Our target is the bacterial enzyme dUTP diphosphatase.

Target sequence: MVQSVHIRSKTANVIPAPPLNYHKLDKRVKDLFQATKGSACFDISAHVPYEGLIPIPPGERILIPTGIVFDIPEGHSVRLHPRSGMAFKKGLTLVNAEGIIDSDYVEEVFVALHNVSGKEQIVSHGERIAQAEMVRSLVYKIFQVDERPERKTSRSGGFGSTGTK

Starting nanobody, numbered sequentially along the chain: QVQLQESGGGLVQPGGSLRLSCAASGDISGLSRTGWYRQAPGHQRELVAVKFRTGDTKYTESVKGRFTISRDNARKMVYLQMNSLKPEDTAVYYCNALVFIKIGDFKRYEDYWGQGTQVTVSS

Computed backbone of the complex, before any changes:
């Protein structure tokens, strides 16, 4: 009788993420690239026709076009994050802290910038105004339950006492 | 909702001058930037001069010292004074206005363009 056979299956547990395809609405839209092979994020640039300039008055919240349309694979989403250079040097932050682009969104991506500086700021065509990453999204359902969940730990320094009195 | 109408183009000899005018009408309450662009045959439309709401101006390098953008807010007019004209300035010149429009709690810009006025510089 065969004693033991170590079968190391060629497993799907190390399946690379599907590609993130994108479409440029205009040939002058800046191409996307990851700065290094292991980069989690890639930059998103402003698209302003004819190498134009967009002023953002102090305190304003402005949608900036990117000219990018993502084809996000099912089960994934794209997250938009602020760039420290924009925030520190120009006082331009993301209005919504983090943009979330679901896989069924197949329209132009906009970056919502908020000018928190005390002066007008200028965004130029091709300027990197956000960074983005694709992430795997959990598929789940949300259920309301009538009974409060039971405590999952007892406190030895944690969430209150075990007694009620 | 903004309409722009250019005038003042024409044929001029090298070294000559022209003054382009742009009349704006409609709702310009969100006006943030006005400017002039040009497009020569076989070329992309390019920035010539812009004037921001703050009064700041920017010019493409090839026209600095020769062209001056100005604005008359009372008359809703934008001007481009073009001096020392060269054959390479030959193009259709477009008036442009950048206006912020409101979408919910956000603003988004819209570009408005005139129909263009031809400037031809030839001997």

Nobody has made or tested any of these binders; the structures and the effects on binding are all computed predictions.

## Trial 1: F52P/R53L

We begin with a double mutation in CDR2, F52P/R53L, and it is computed to be strongly unfavorable against the parent sequence, our name for the best design so far. In the parent, the binder's F52 lies against L53, P55 and I122 of the target, while R53 only grazes P57. With P52 and L53 the model finds no reliable placement, so there are no new contacts to read. Losing a broad aromatic ring from a greasy patch is a likely contributor, though the two changes can't be separated. The parent stays.

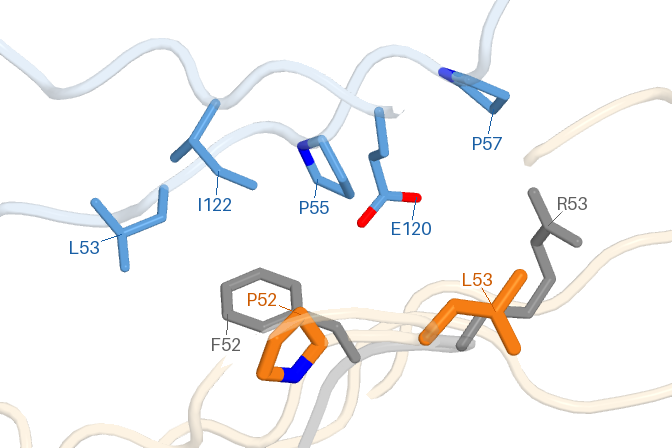
The modelled F52P/R53L change laid onto the parent's pose, with old side chains gray, new ones orange, and target residues including L53, P55 and I122 blue. The close-ups each come from a single predicted structure, whose polar contacts are dashed; the text goes by what most predictions agree on, which may be fewer bonds.

## Trial 2: R33L/D105W

Next come R33L in CDR1 and D105W in CDR3, a pair predicted to be neutral. R33 hydrogen-bonds to the backbone of target L53. L33 can't do that through its side chain, but it rests on P55 instead. D105 has only a marginal contact with R61, and W105 finds no lasting partner. Nearby, T54 and L98 lose their contacts with E120 and P55. Perhaps leucine's greasy contact offsets part of the lost polar one. Neither mutation is carried forward.

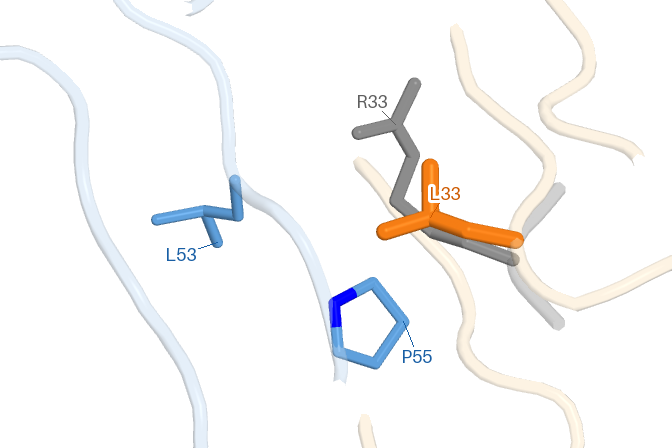
R33L beside target residues L53 and P55.

## Trial 3: T54S/I101V

Now T54S in CDR2 joins I101V in CDR3, and the pair is predicted to be beneficial. T54 simply sits against target E120; S54 keeps that contact and adds a hydrogen bond to it. Position 101 has no lasting target contact before or after. R33 also gains contact with P55, while the binder's D56 now lies near E120, a pairing of like charges that should not help. Serine keeps threonine's hydroxyl in a smaller side chain, which may suit this spot. Both mutations enter the parent sequence.

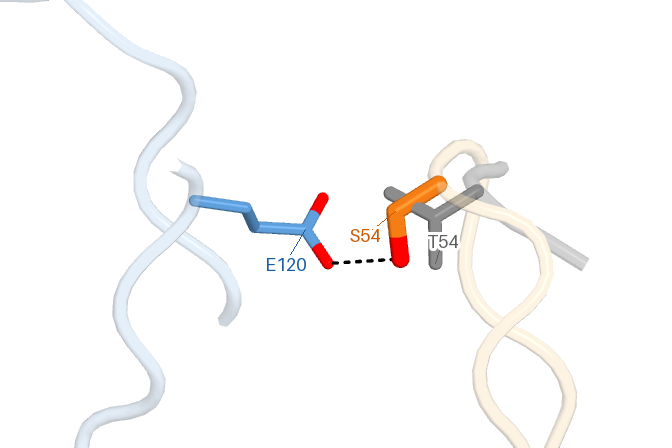
T54S beside target residue E120.

## Trial 4: R33W/K107N

R33W in CDR1 and K107N in CDR3 are tried together, and the result is computed to be strongly unfavorable. In the parent, R33 bonds to the L53 backbone and lies on P55. K107 forms a salt bridge with target E60, and its backbone pairs with that of L63. The double mutant has no trustworthy pose. Asparagine carries no charge, so it can't replace the salt bridge; that may be part of the loss, but tryptophan at 33 could matter just as much. The parent is unchanged.

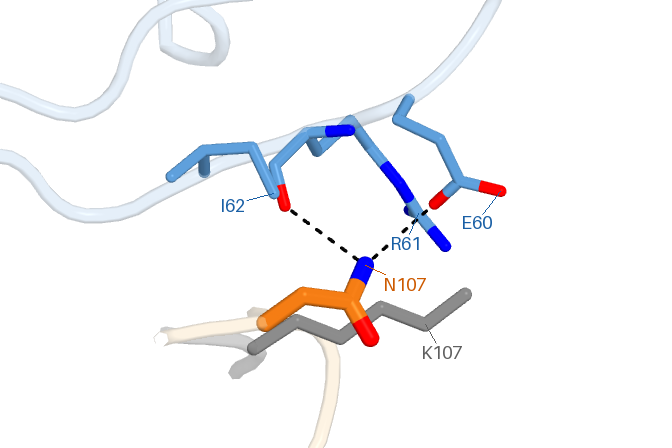
K107N beside target residues E60, R61 and I62.

## Trial 5: F100I/Y109K

Two aromatic residues of CDR3 change here, F100I and Y109K, and the pair is predicted to be strongly deleterious. F100 lies against target I62. Y109 covers I54, P55 and I62, and its side chain hydrogen-bonds to the backbone of P55. The mutant can't be placed with confidence. A charged lysine is a poor replacement for an aromatic ring among such nonpolar neighbors, a plausible reason, though F100I is not cleared of blame. We keep the parent.

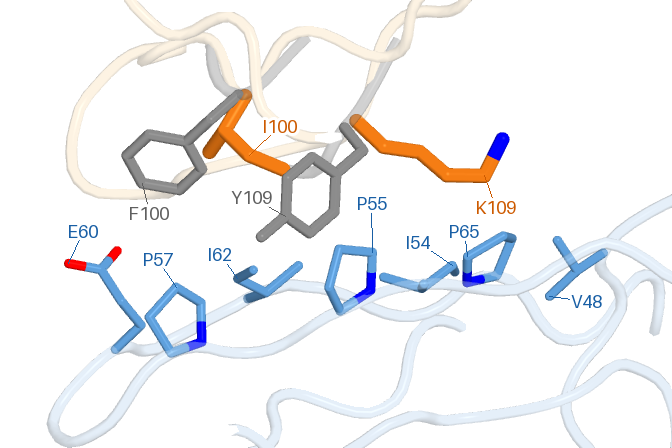
F100I and Y109K beside target residues including I54, P55 and I62.

## Trial 6: S54H/R108K

With S54H in CDR2 and R108K in CDR3, the outcome is computed to be unfavorable. H54 still touches target E120 but loses serine's hydrogen bond. R108 lies along L63 and F110, whereas K108 makes only slight contact with F110. R33 also lets go of P55. The close approach of D56 to E120 disappears, yet that possible relief does not rescue the design. Keeping the positive charge at 108 is evidently not enough here; lysine may simply cover less of the surface. Both mutations are dropped.

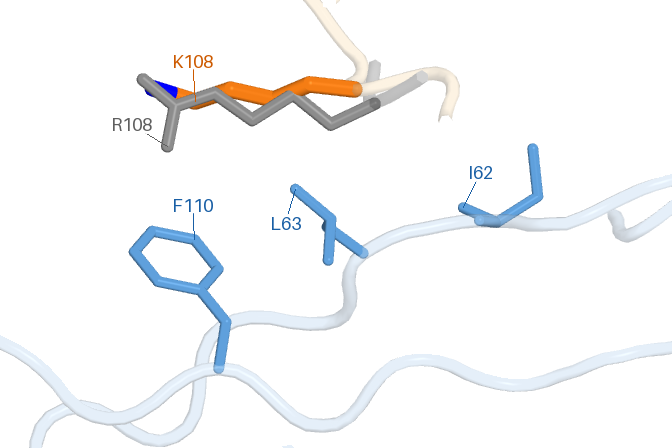
R108K beside target residues I62, L63 and F110.

## Trial 7: F52Y/R108D

F52Y in CDR2 and R108D in CDR3 come next, and together they are predicted to be strongly deleterious. F52 is still seated on L53, P55 and I122, and R108 on L63 and F110. No dependable pose emerges for the mutant. Aspartate is short and negatively charged, a poor match for the nonpolar surface that R108 covers. Tyrosine's added hydroxyl may also be unwelcome, but this pair can't tell us. The parent stands.

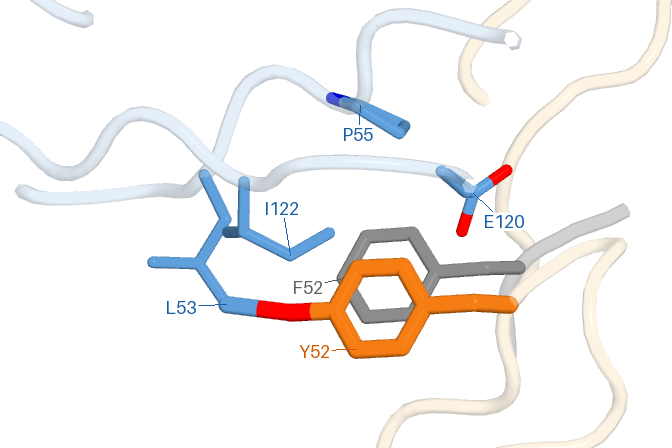
F52Y beside target residues L53, P55, E120 and I122.

## Trial 8: S54E/F106L

This pair, S54E in CDR2 and F106L in CDR3, is computed to be unfavorable. E54 loses both the hydrogen bond and the contact with target E120. L106, by contrast, touches more than F106 did: R61 and V95 as well as L63. K107 also gains contacts with E60 and I62 and a backbone bond with R61. So the CDR3 side looks richer while the prediction gets worse. Like-charge repulsion between E54 and E120 is a reasonable suspect. Neither mutation is kept.

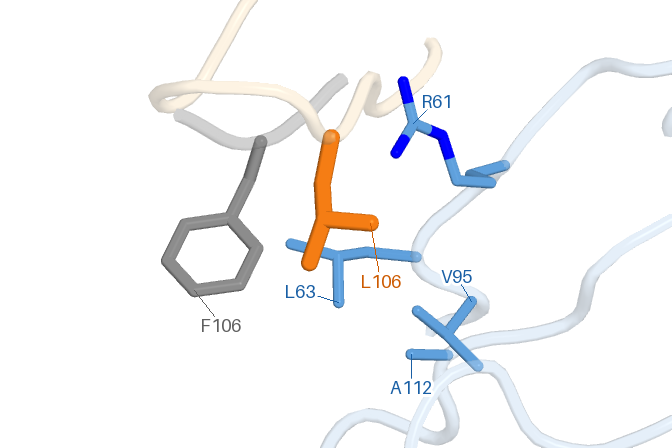
F106L beside target residues R61, L63 and V95.

## Trial 9: S32Q/F106P

S32Q in CDR1 and F106P in CDR3 are predicted to be beneficial together. Q32, like S32, makes only fleeting contact, now with P57 as well as P55. P106 touches R61, I62 and L63, where F106 touched L63 alone. The binder's D105 gains a salt bridge with R61, L47 reaches L53, and K107 touches E60. Y109, however, gives up its bond to the P55 backbone and its contacts with P55 and I62. The contacts cut both ways, so they don't fully explain the gain. Both mutations join the parent sequence.

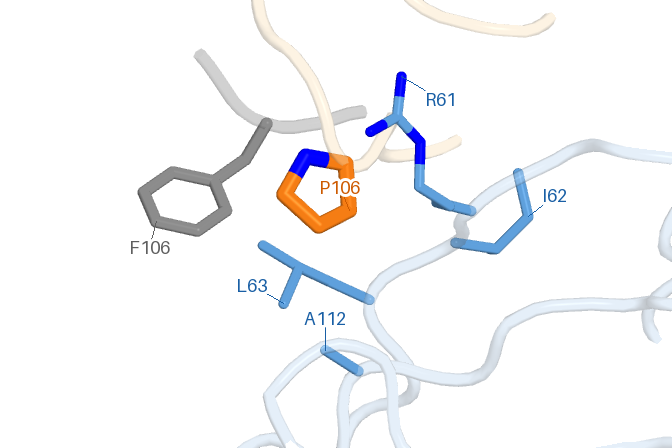
F106P beside target residues R61, I62 and L63.

## Trial 10: S54D/L98V

S54D in CDR2 and L98V in CDR3 are computed to be strongly unfavorable as a pair. S54 hydrogen-bonds to target E120, and L98 lies on P55. The mutant's pose is too uncertain to interpret. Aspartate brings a negative charge close to E120, so repulsion is again a fair inference. Valine is smaller than leucine and may fill less space, but its share of the loss is unknown. The parent remains.

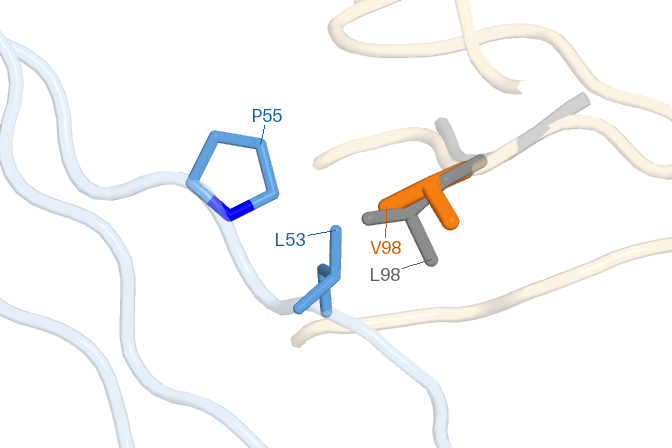
L98V beside target residues L53 and P55.

## Trial 11: F100M/P106A

Both changes fall in CDR3, F100M and P106A, and the pair is predicted to be beneficial. M100 keeps F100's contacts with P57 and I62 and adds E60. A106 keeps only L63. Y109 regains its bond to the P55 backbone and its contacts with P55 and I62. In exchange, the D105–R61 salt bridge, the L47 contact with L53 and K107's backbone bond with R61 are lost. Methionine is long and nonpolar, which may let it stand in for phenylalanine. Both mutations are carried forward.

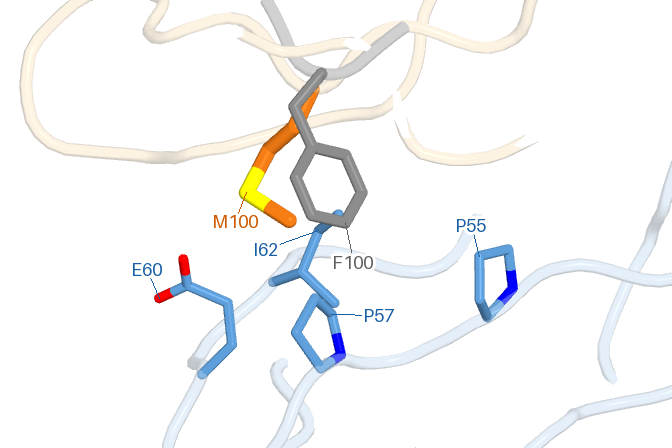
F100M beside target residues P55, P57, E60 and I62.

## Trial 12: F52L/S54Y

Back in CDR2, F52L/S54Y is computed to be unfavorable. F52 now spans L53, P55, E120 and I122; L52 holds only P55 and I122. Y54 loses the hydrogen bond and hardly meets E120, and R33 comes away from P55. Leucine is nonpolar but smaller than phenylalanine, which fits the reduced coverage. The parent keeps F52 and S54.

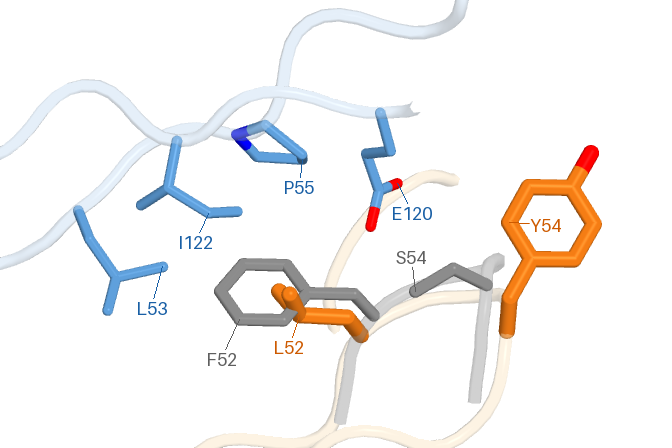
F52L and S54Y beside target residues L53, P55, E120 and I122.

## Trial 13: L31I/E110D

L31I in CDR1 and E110D in CDR3 are predicted to be neutral. Neither position has a lasting target contact before or after, and both swaps are conservative, so little change is unsurprising. The parent stays as it is.

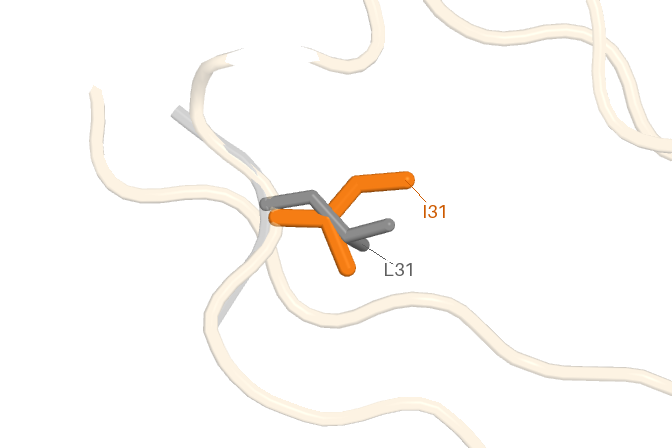
L31I, with no target residue close enough to be drawn.

## Trial 14: F52M/S54P

The same two CDR2 positions change again, as F52M/S54P, and the pair is predicted to be strongly deleterious. M52 still covers L53, P55 and I122 but loses E120. P54 has no steady contact at all, and R33 again leaves P55. R45 gains a backbone hydrogen bond to target R28, without rescuing the design. Proline has no hydroxyl to replace serine's, a likely part of the problem. Neither mutation is adopted.

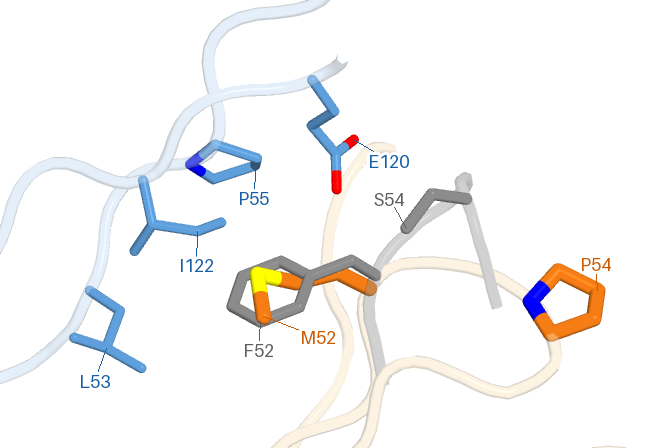
F52M and S54P beside target residues L53, P55, E120 and I122.

## Trial 15: R33N/Y109D

Finally, R33N in CDR1 and Y109D in CDR3 are computed to be strongly unfavorable. R33 bonds to the L53 backbone and touches P55; Y109 covers I54, P55 and I62 and bonds to the P55 backbone. The model offers no convincing pose for the mutant. Aspartate puts a charge where an aromatic ring met nonpolar residues, a probable cost, though R33N may add its own. The parent survives.

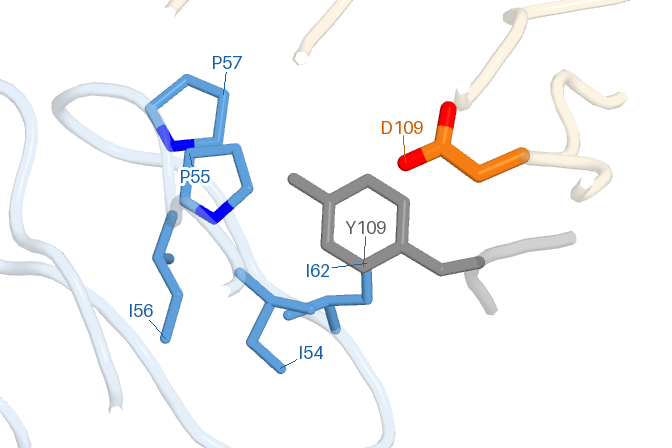
Y109D laid onto the parent's pose, beside target residues including I54, P55 and I62.

## What this target wants

The overall best is the design from trial 11, predicted to be far better than the start. It carries S32Q, T54S, F100M, I101V and F106A.

Final sequence: QVQLQESGGGLVQPGGSLRLSCAASGDISGLQRTGWYRQAPGHQRELVAVKFRSGDTKYTESVKGRFTISRDNARKMVYLQMNSLKPEDTAVYYCNALVMVKIGDAKRYEDYWGQGTQVTVSS

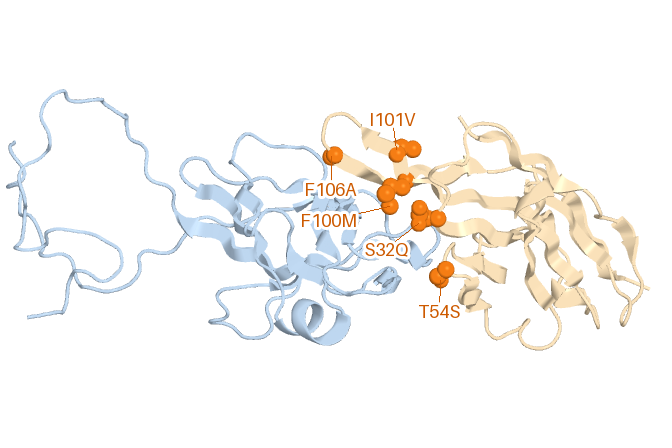
The whole final complex, with the target pale blue, the binder pale orange, and the side chains that differ from the start as orange spheres.

The predictions favor a nonpolar CDR2 anchor beside a small polar one. Keep phenylalanine at 52, over L53, P55 and I122: proline, tyrosine, leucine and methionine all appear in losing pairs. Keep serine at 54, facing E120. Acidic residues there risk repulsion, and histidine, tyrosine and proline also lose the hydrogen bond, though always alongside a second mutation.

In CDR3, the predictions favor tyrosine at 109, against I54, P55 and I62, and arginine at 108, along L63 and F110. Avoid lysine or aspartate at either. Lysine at 107 suits acidic E60, and leucine at 98 is the safer choice, but each rests on one paired trial. Position 100 accepts methionine; isoleucine is doubtful. Position 106 does not need an aromatic, since proline and then alanine sit in improved designs.

Arginine at 33 is a sound default, bonding to the L53 backbone, yet leucine came out neutral in one pair. Tryptophan and asparagine there appear only in strongly losing pairs. No mutation was tested alone, so treat each of these preferences as a lead.